Engineer: The target is a DUF551 domain-containing protein from Burkholderia: MRTERELFEQWWFRDTPSEYRADVVNQVRDQDGYVRGTRVAAAWDGWQGARKSQNWIRTSQHCPTRLDADQALNVLAWTHGGFAVVARFDDVANAQSGYTHWIPLPSAPEN

The starting nanobody, numbered sequentially rather than by an antibody scheme, is: QVQLQESGGGLVQAGGSLRLSCAASGNTLDLLAMGWYRQAPGKEREFVAAILLNGKALYADSVKGRFTISRDNAKNTVYLQMNSLKPEDTAVYYCASLVAGYWGQGTQVTVSS

The predicted pose of the binder on its target:
């Protein structure tokens, strides 16, 4: 099973040739993460915060229904590629789709 | 914010040479690994070359021996010297920061027979 850091790096550096990826990562790797002030450090903070603060539902455990979706029939879905997208609930419920997890879309922000 | 501006593209005959430049600005920590990608019409973007701050480089097999990537760290500028150009090198060439996951607007290179 891949670690969260391995999943994040696979996604963030997906356009870097695999034989060069370690060389690139090592430019910005720091003891507990990535060098502060880099975009990759900010992205890693967001990755961890989003996963920590969300109660993602595995599609293998429970698929979304219309009652879970918003007025446009959408939920927030986690792709096999390691990022979240807005997608129709019925596409997410399709077992052949590329979605691994989902949650209802967050409510509009309150002031 | 990282900003990347490519230049040096154009029309050249097969066998000719071009030198692309990428002027980079923004957080220098986001510029530690820089590279070039290219995309021909109707095709996926492909890796061309990359270089670290210390000069270590990687090339796609299709350009090895013909293209040379270099950087001037004082100017935050990356270059791609393209020699022995072929029609199949025709593409939009994008400068990229491999650390930041960013690339510029691209510069057109057209190699005629």
């Amino acid at each position: 099973m891949r670690t969260e850091r391995e999943l994040f790096e696979q996604w963030w550096f997906r356009d870097t040739p695999s034989e060069y990826r370690a060389d690139v990562v090592n430019q910005v790797r720091d003891q507990d993460g990535y060098v502060r002030g880099t975009r990759v450090a900010a992205a890693w903070d967001g990755w961890q915060g989003a996963r920590k603060s969300q109660n993602w539902i595995r599609t293998s455990q429970h698929c979304p229904t219309r009652l879970d979706a918003d007025q446009a029939l959408n939920v927030l879905a986690w792709t096999h590629g390691g990022f979240a997208v807005v997608a129709r609930f019925d596409d997410v419920a399709n077992a052949q789709s590329g979605y691994t997890h989902w949650i209802p879309l967050p409510s509009a922000p309150e002031n | 914010q990282v900003q990347l501006q490519e230049s040096g593209g154009g029309l050249v005959q097969a066998g000719g040479s071009l030198r692309l430049s990428c002027a980079a600005s923004g957080n220098t920590l986001d510029l530690l690994a820089m590279g070039w990608y290219r995309q021909a019409p109707g095709k996926e973007r492909e890796f061309v070359a990359a270089i670290l701050l210390n000069g270590k480089a990687l090339y796609a097999d299709s350009v090895k021996g013909r293209f040379t990537i270099s950087r001037d760290n004082a100017k935050n500028t990356v270059y791609l010297q393209m020699n022995s150009l072929k029609p199949e090198d025709t593409a939009v060439y994008y400068c990229a920061s491999l650390v930041a996951g960013y690339w510029g607007q691209g510069t057109q290179v057209t190699v005629s027979s």

Analyst: All structures and binding effects here are computed and would need confirming by experiment.

Engineer: Should I prioritize L98→W when choosing which binders to make?

Analyst: No, predicted binding falls sharply, so leucine stays. In the binder's CDR3 loop, L98 rests against target T16, Y20 and V24. With tryptophan, no reliable bound arrangement emerges, which suggests the ring is too bulky for that space.

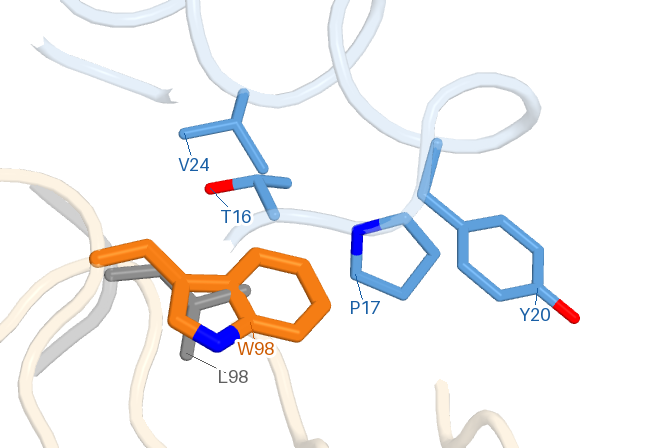
L98→W beside target T16, P17, Y20 and V24, with the old side chain gray, the new one orange and target residues blue. Each close-up shows one of several predicted models, with close polar atoms joined by dashes; the text goes by what most predictions agree on, which may be fewer bonds.

Engineer: Is Y102→W predicted to improve on the best design so far?

Analyst: No, the two are roughly equal, and tyrosine remains. Either ring at this CDR3 position lies against target R39. Aromatic faces suit arginine's flat, charged end, and the larger one apparently adds little, even with new contacts elsewhere to target V35 and Y20.

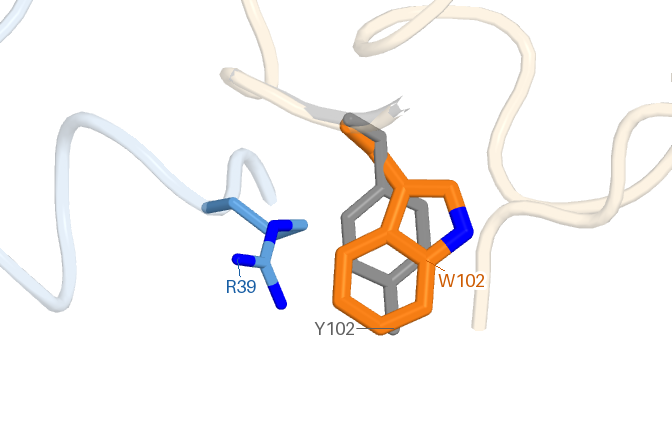
Y102→W with target R39.

Engineer: Briefly: A100→I and binding?

Analyst: It impairs predicted binding and is dropped. CDR3's A100 touches target R39 and hydrogen-bonds to it through the binder backbone. Isoleucine keeps the touch but loses the bond, while binder N27 and D30 lose their bonds to the backbone of target G37 and R39. The branched side chain probably pushes this region out of alignment.

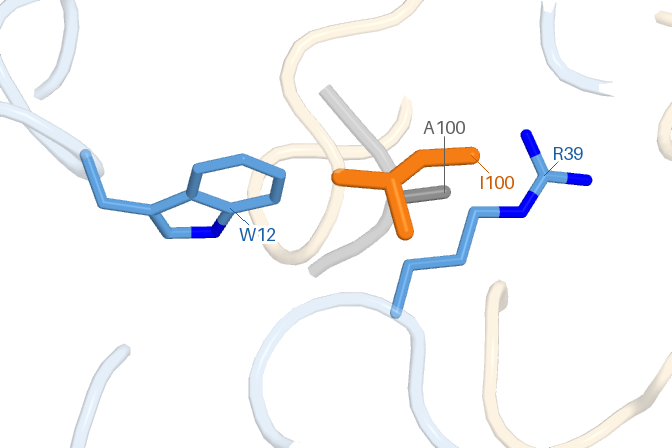
A100→I near target W12 and R39, with the old binder laid onto the new pose.

Engineer: Does L52→T undermine what the best design so far does well?

Analyst: No, it keeps pace in the predictions, though it isn't adopted. L52 in CDR2 leans on target Y20, D23 and Q27. Threonine gives up the packing against Y20 but retains the backbone hydrogen bond to it. Binder L53 gains a backbone bond to target Q27, which may compensate.

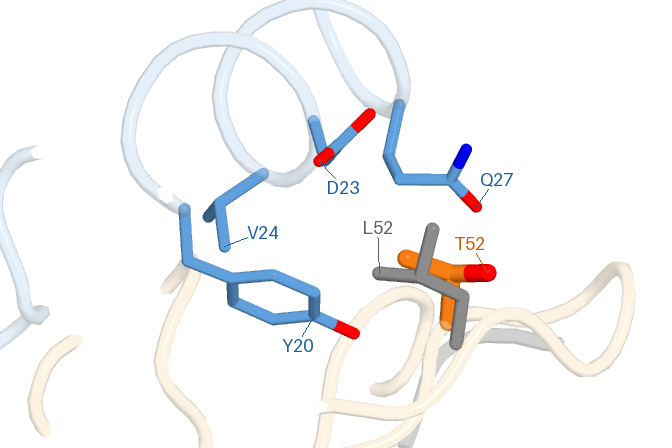
L52→T among target Y20, D23, V24 and Q27.

Engineer: Does L29→N deserve priority?

Analyst: Not particularly; expected binding is about the same, so leucine stays. L29 in CDR1 only grazes the target, whereas asparagine meets target V35 and hydrogen-bonds to the backbone of R36. Other contacts come and go, including several with target Y20, and the changes seem to cancel.

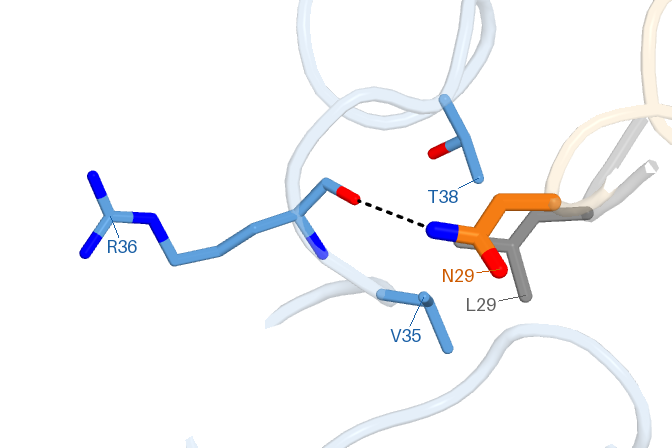
L29→N alongside target V35, R36 and T38.

Engineer: Would D30→L be an improvement on the best design so far?

Analyst: No, it is a large predicted setback and is discarded. CDR1's D30 sits against target T38 and R39 and hydrogen-bonds to the R39 backbone. With leucine, the binder can't be placed with confidence. A likely reason is that a nonpolar side chain cannot supply that bond.

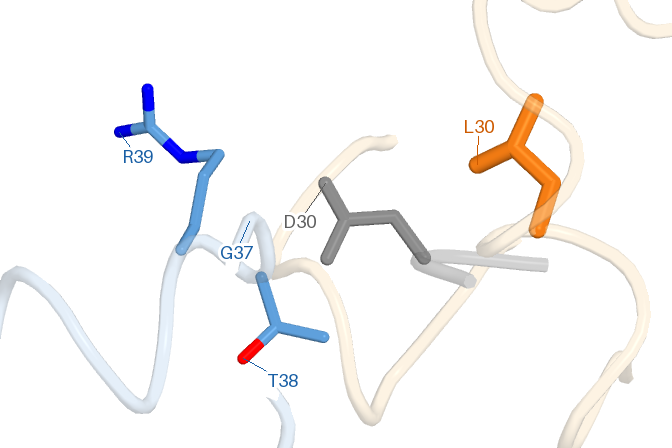
D30→L next to target G37, T38 and R39.

Engineer: In short, what does V99→F do to binding?

Analyst: It weakens modelled binding, so valine is retained. V99 in CDR3 nestles against target V28 while its backbone bonds to target W12. The phenylalanine variant's position on the target is uncertain, so crowding by the larger ring is only an inference.

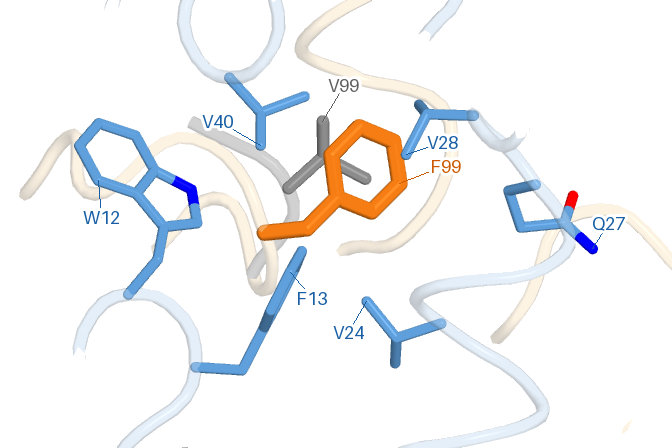
V99→F laid onto the earlier design's pose, among target W12, F13, V24, Q27, V28 and V40.

Engineer: Does G101→R undercut the best design so far?

Analyst: No, it builds on it, improving predicted binding, and is carried forward. Glycine at this CDR3 position merely brushes target W12 and R39. Arginine lies against W12, hydrogen-bonds to its backbone and forms a salt bridge with target D15. Those gains appear to outweigh having the target's positive R14 close by.

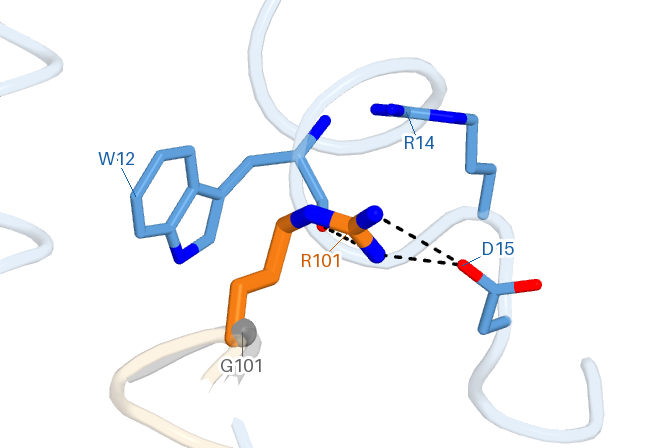
G101→R with target W12, R14 and D15.

Engineer: Should A100→S move up my list of binders to make?

Analyst: There's no particular reason; computed binding hardly changes, and alanine stays. Serine preserves both the packing and the backbone bond with target R39, amid some reshuffling elsewhere. Set beside isoleucine, it suggests that small size matters more here than polarity.

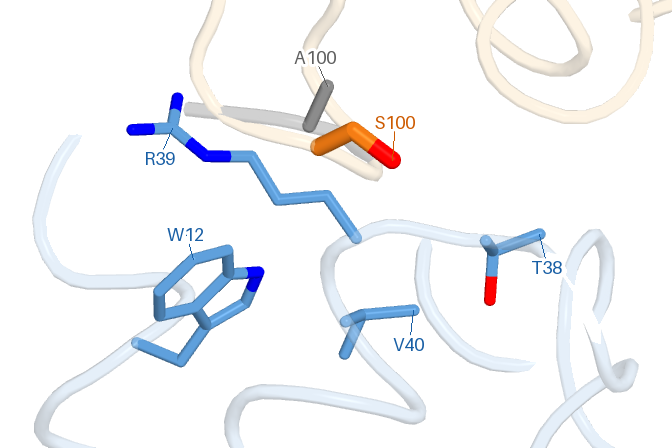
A100→S near target W12, T38, R39 and V40.

Engineer: Is the L53→W variant expected to beat the best design so far?

Analyst: Yes, it is an improvement, and it is kept along with R101. L53 in CDR2 has no consistent target contact, while W53 bonds through its backbone to target Q27. Target Y20 also changes partners, gaining contacts with binder F47 and Y59 while losing binder A50's packing and L52's backbone bond. Binder R101 adds a backbone bond to target R39. The ring has no clear contact of its own, so it may help by shifting how the binder sits.

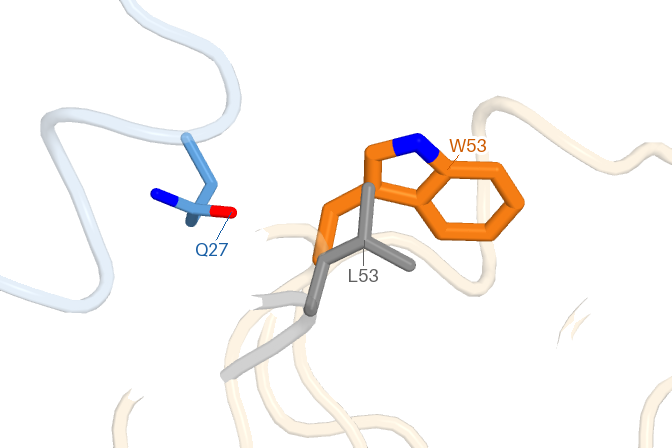
L53→W beside target Q27.

Engineer: Briefly, how does L32→R affect binding?

Analyst: It improves predicted binding and joins the best design so far. L32 in CDR1 already rests on target Q27. Arginine keeps that contact and adds a hydrogen bond to the Q27 backbone. Its long stem plausibly does leucine's job while its tip supplies the bond.

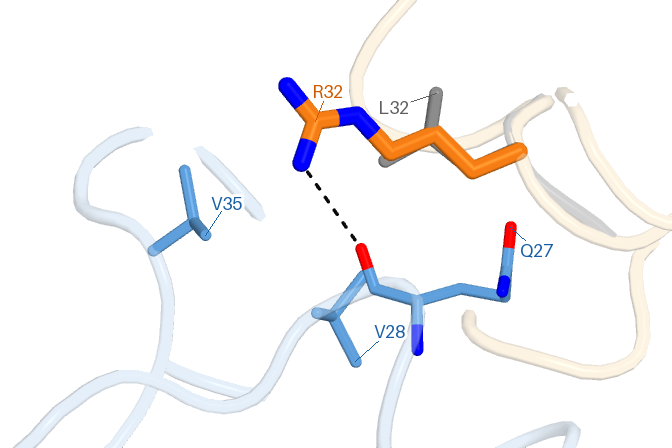
L32→R with target Q27, V28 and V35.

Engineer: Does D30→H compromise what that design already does?

Analyst: Yes, expected binding drops, so aspartate remains. Histidine preserves the contact with target T38 and the bond to the R39 backbone, and even adds packing against R39. The contacts therefore don't explain the loss. Aspartate's negative charge may matter near that arginine, which would also fit the leucine result.

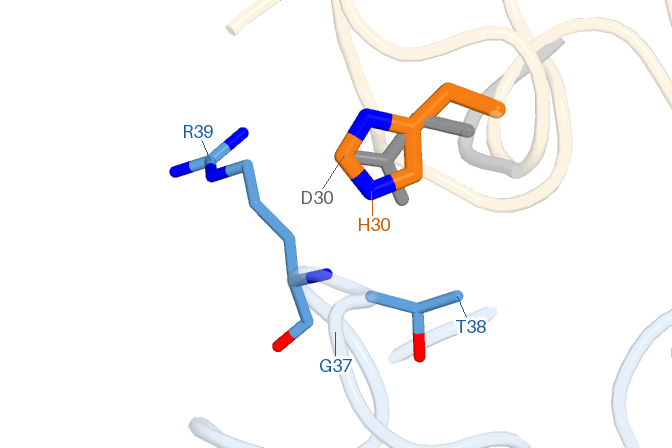
D30→H alongside target G37, T38 and R39.

Engineer: Should I give L52→P priority?

Analyst: No, set it aside; predicted binding falls steeply. L52 now touches target D23 and Q27, and proline keeps only Q27. Binder K56 loses its salt bridge to D23, and target Y20 trades binder F47 and Y59 for A50 and K56. Since threonine is tolerated at an earlier step, proline's constrained backbone may be distorting CDR2.

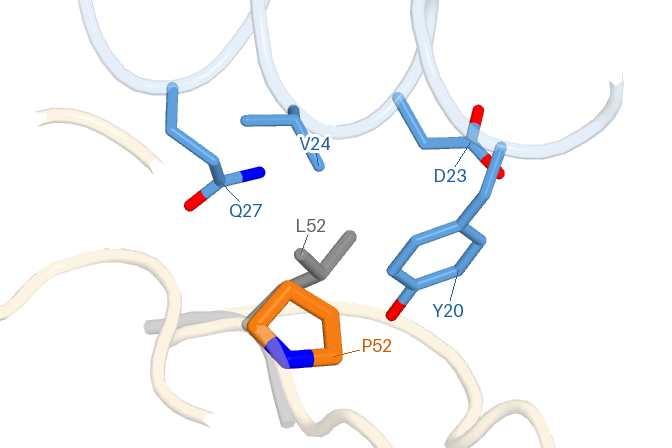
L52→P among target Y20, D23, V24 and Q27.

Engineer: Is R101→A predicted to outdo the best design so far?

Analyst: No, it falls behind, and arginine stays. Alanine still touches target W12, but the hydrogen bonds to target W12 and R39 and the salt bridge to D15 disappear. Binder Y102 also loses contact with R39. Relief from the like charge of target R14 apparently doesn't repay those losses.

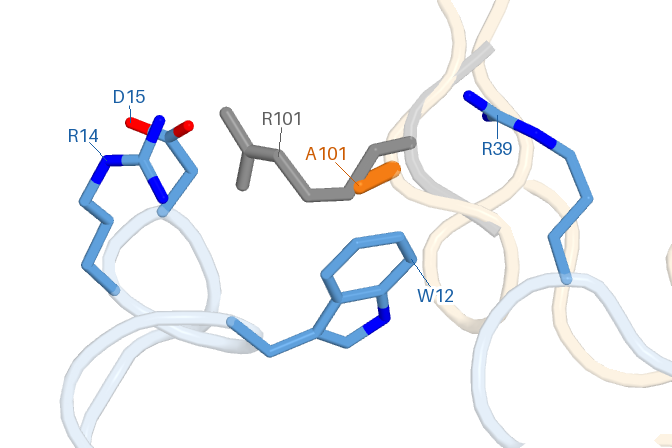
R101→A near target W12, R14, D15 and R39.

Engineer: R101→S and binding?

Analyst: It impairs computed binding and isn't kept. Like alanine, serine retains only the packing with target W12, and binder Y102 again parts from target R39. A short polar group seems unable to replace arginine's reach and charge.

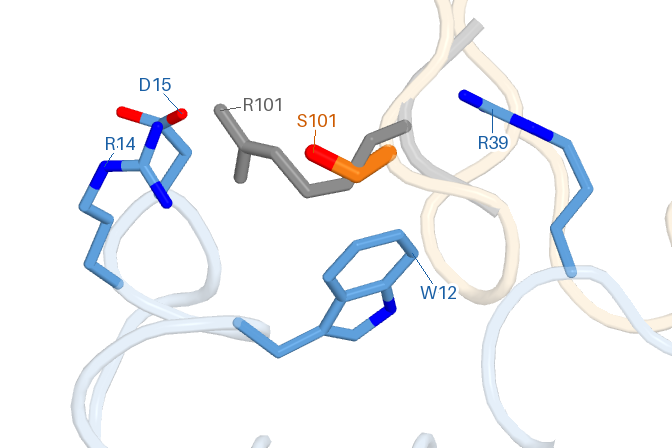
R101→S beside target W12, R14, D15 and R39.

Engineer: Does L98→E undermine the best design so far?

Analyst: Yes, modelled binding weakens, so leucine remains. In this design L98 rests on target V24. Glutamate maintains that contact and adds a hydrogen bond to target T16, but placing a charge against a nonpolar surface probably costs more than the bond returns.

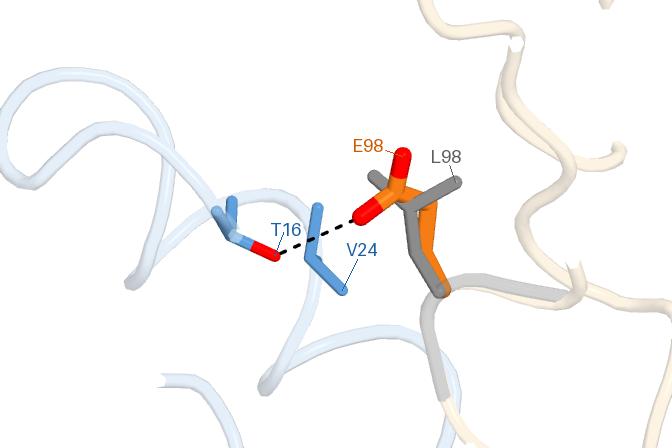
L98→E with target T16 and V24.

Engineer: Is Y59→F a mutation to prioritize?

Analyst: Not especially; predicted binding is essentially unchanged, and tyrosine stays. This CDR2 residue bonds to target Y20 through its own backbone, as phenylalanine also does, so the hydroxyl looks dispensable.

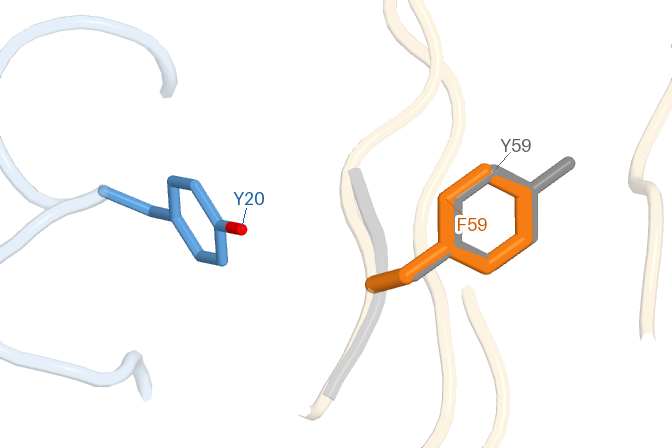
Y59→F next to target Y20.

Engineer: Would you expect L58→P to improve on the best design so far?

Analyst: No, it is predicted to bind less well and is left out. Both residues at this CDR2 position lie against target Y20, so the contacts offer no explanation. Proline may strain the local backbone.

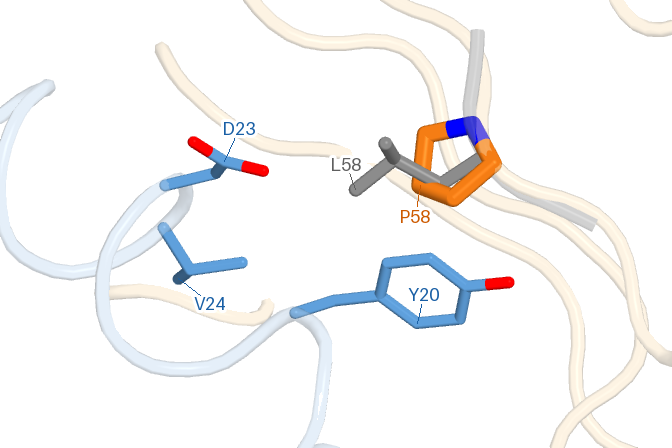
L58→P near target Y20, D23 and V24.

Engineer: Which design comes out best overall?

Analyst: The one carrying L32→R, L53→W and G101→R. It is predicted to bind far better than the start, with a confidently modelled interface: QVQLQESGGGLVQAGGSLRLSCAASGNTLDLRAMGWYRQAPGKEREFVAAILWNGKALYADSVKGRFTISRDNAKNTVYLQMNSLKPEDTAVYYCASLVARYWGQGTQVTVSS

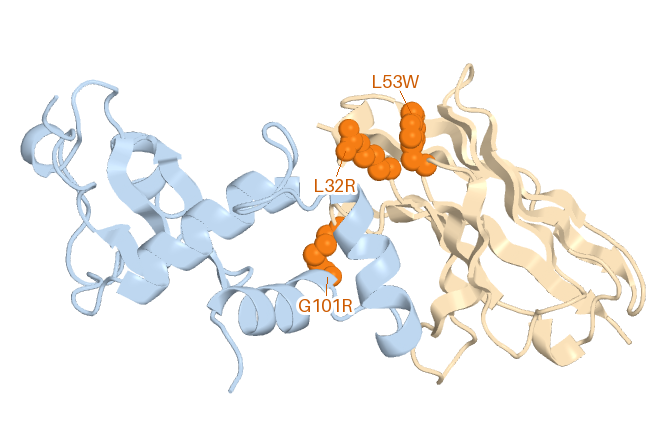
The whole final complex, with the target pale blue, the binder pale orange and the side chains from L32→R, L53→W and G101→R as orange spheres.

Engineer: So what does this target want from a binder?

Analyst: The predictions favor long side chains that add polar bonds while keeping their packing: arginine at binder position 101 for target W12 and D15, and at 32 for target Q27. They also favor tryptophan at 53, perhaps indirectly.

Against target V24 and V28, they prefer moderately sized nonpolar residues, binder L98 and V99. Around target R39, they favor aspartate at binder position 30 and a small residue at 100, and accept tyrosine or tryptophan at 102.

In the modelled complex, binder F47, L58 and the Y59 backbone hold target Y20, while binder L52 and K56 engage target D23. Framework residues Y37, R45 and W103 meet target D15, though no step tests them.

The predictions argue against extra bulk at binder positions 98 to 100, a negative charge at 98, leucine or histidine at 30, short side chains at 101, and proline at 52 or 58. An added contact seems to help only when the side chain's size and charge also suit its surroundings.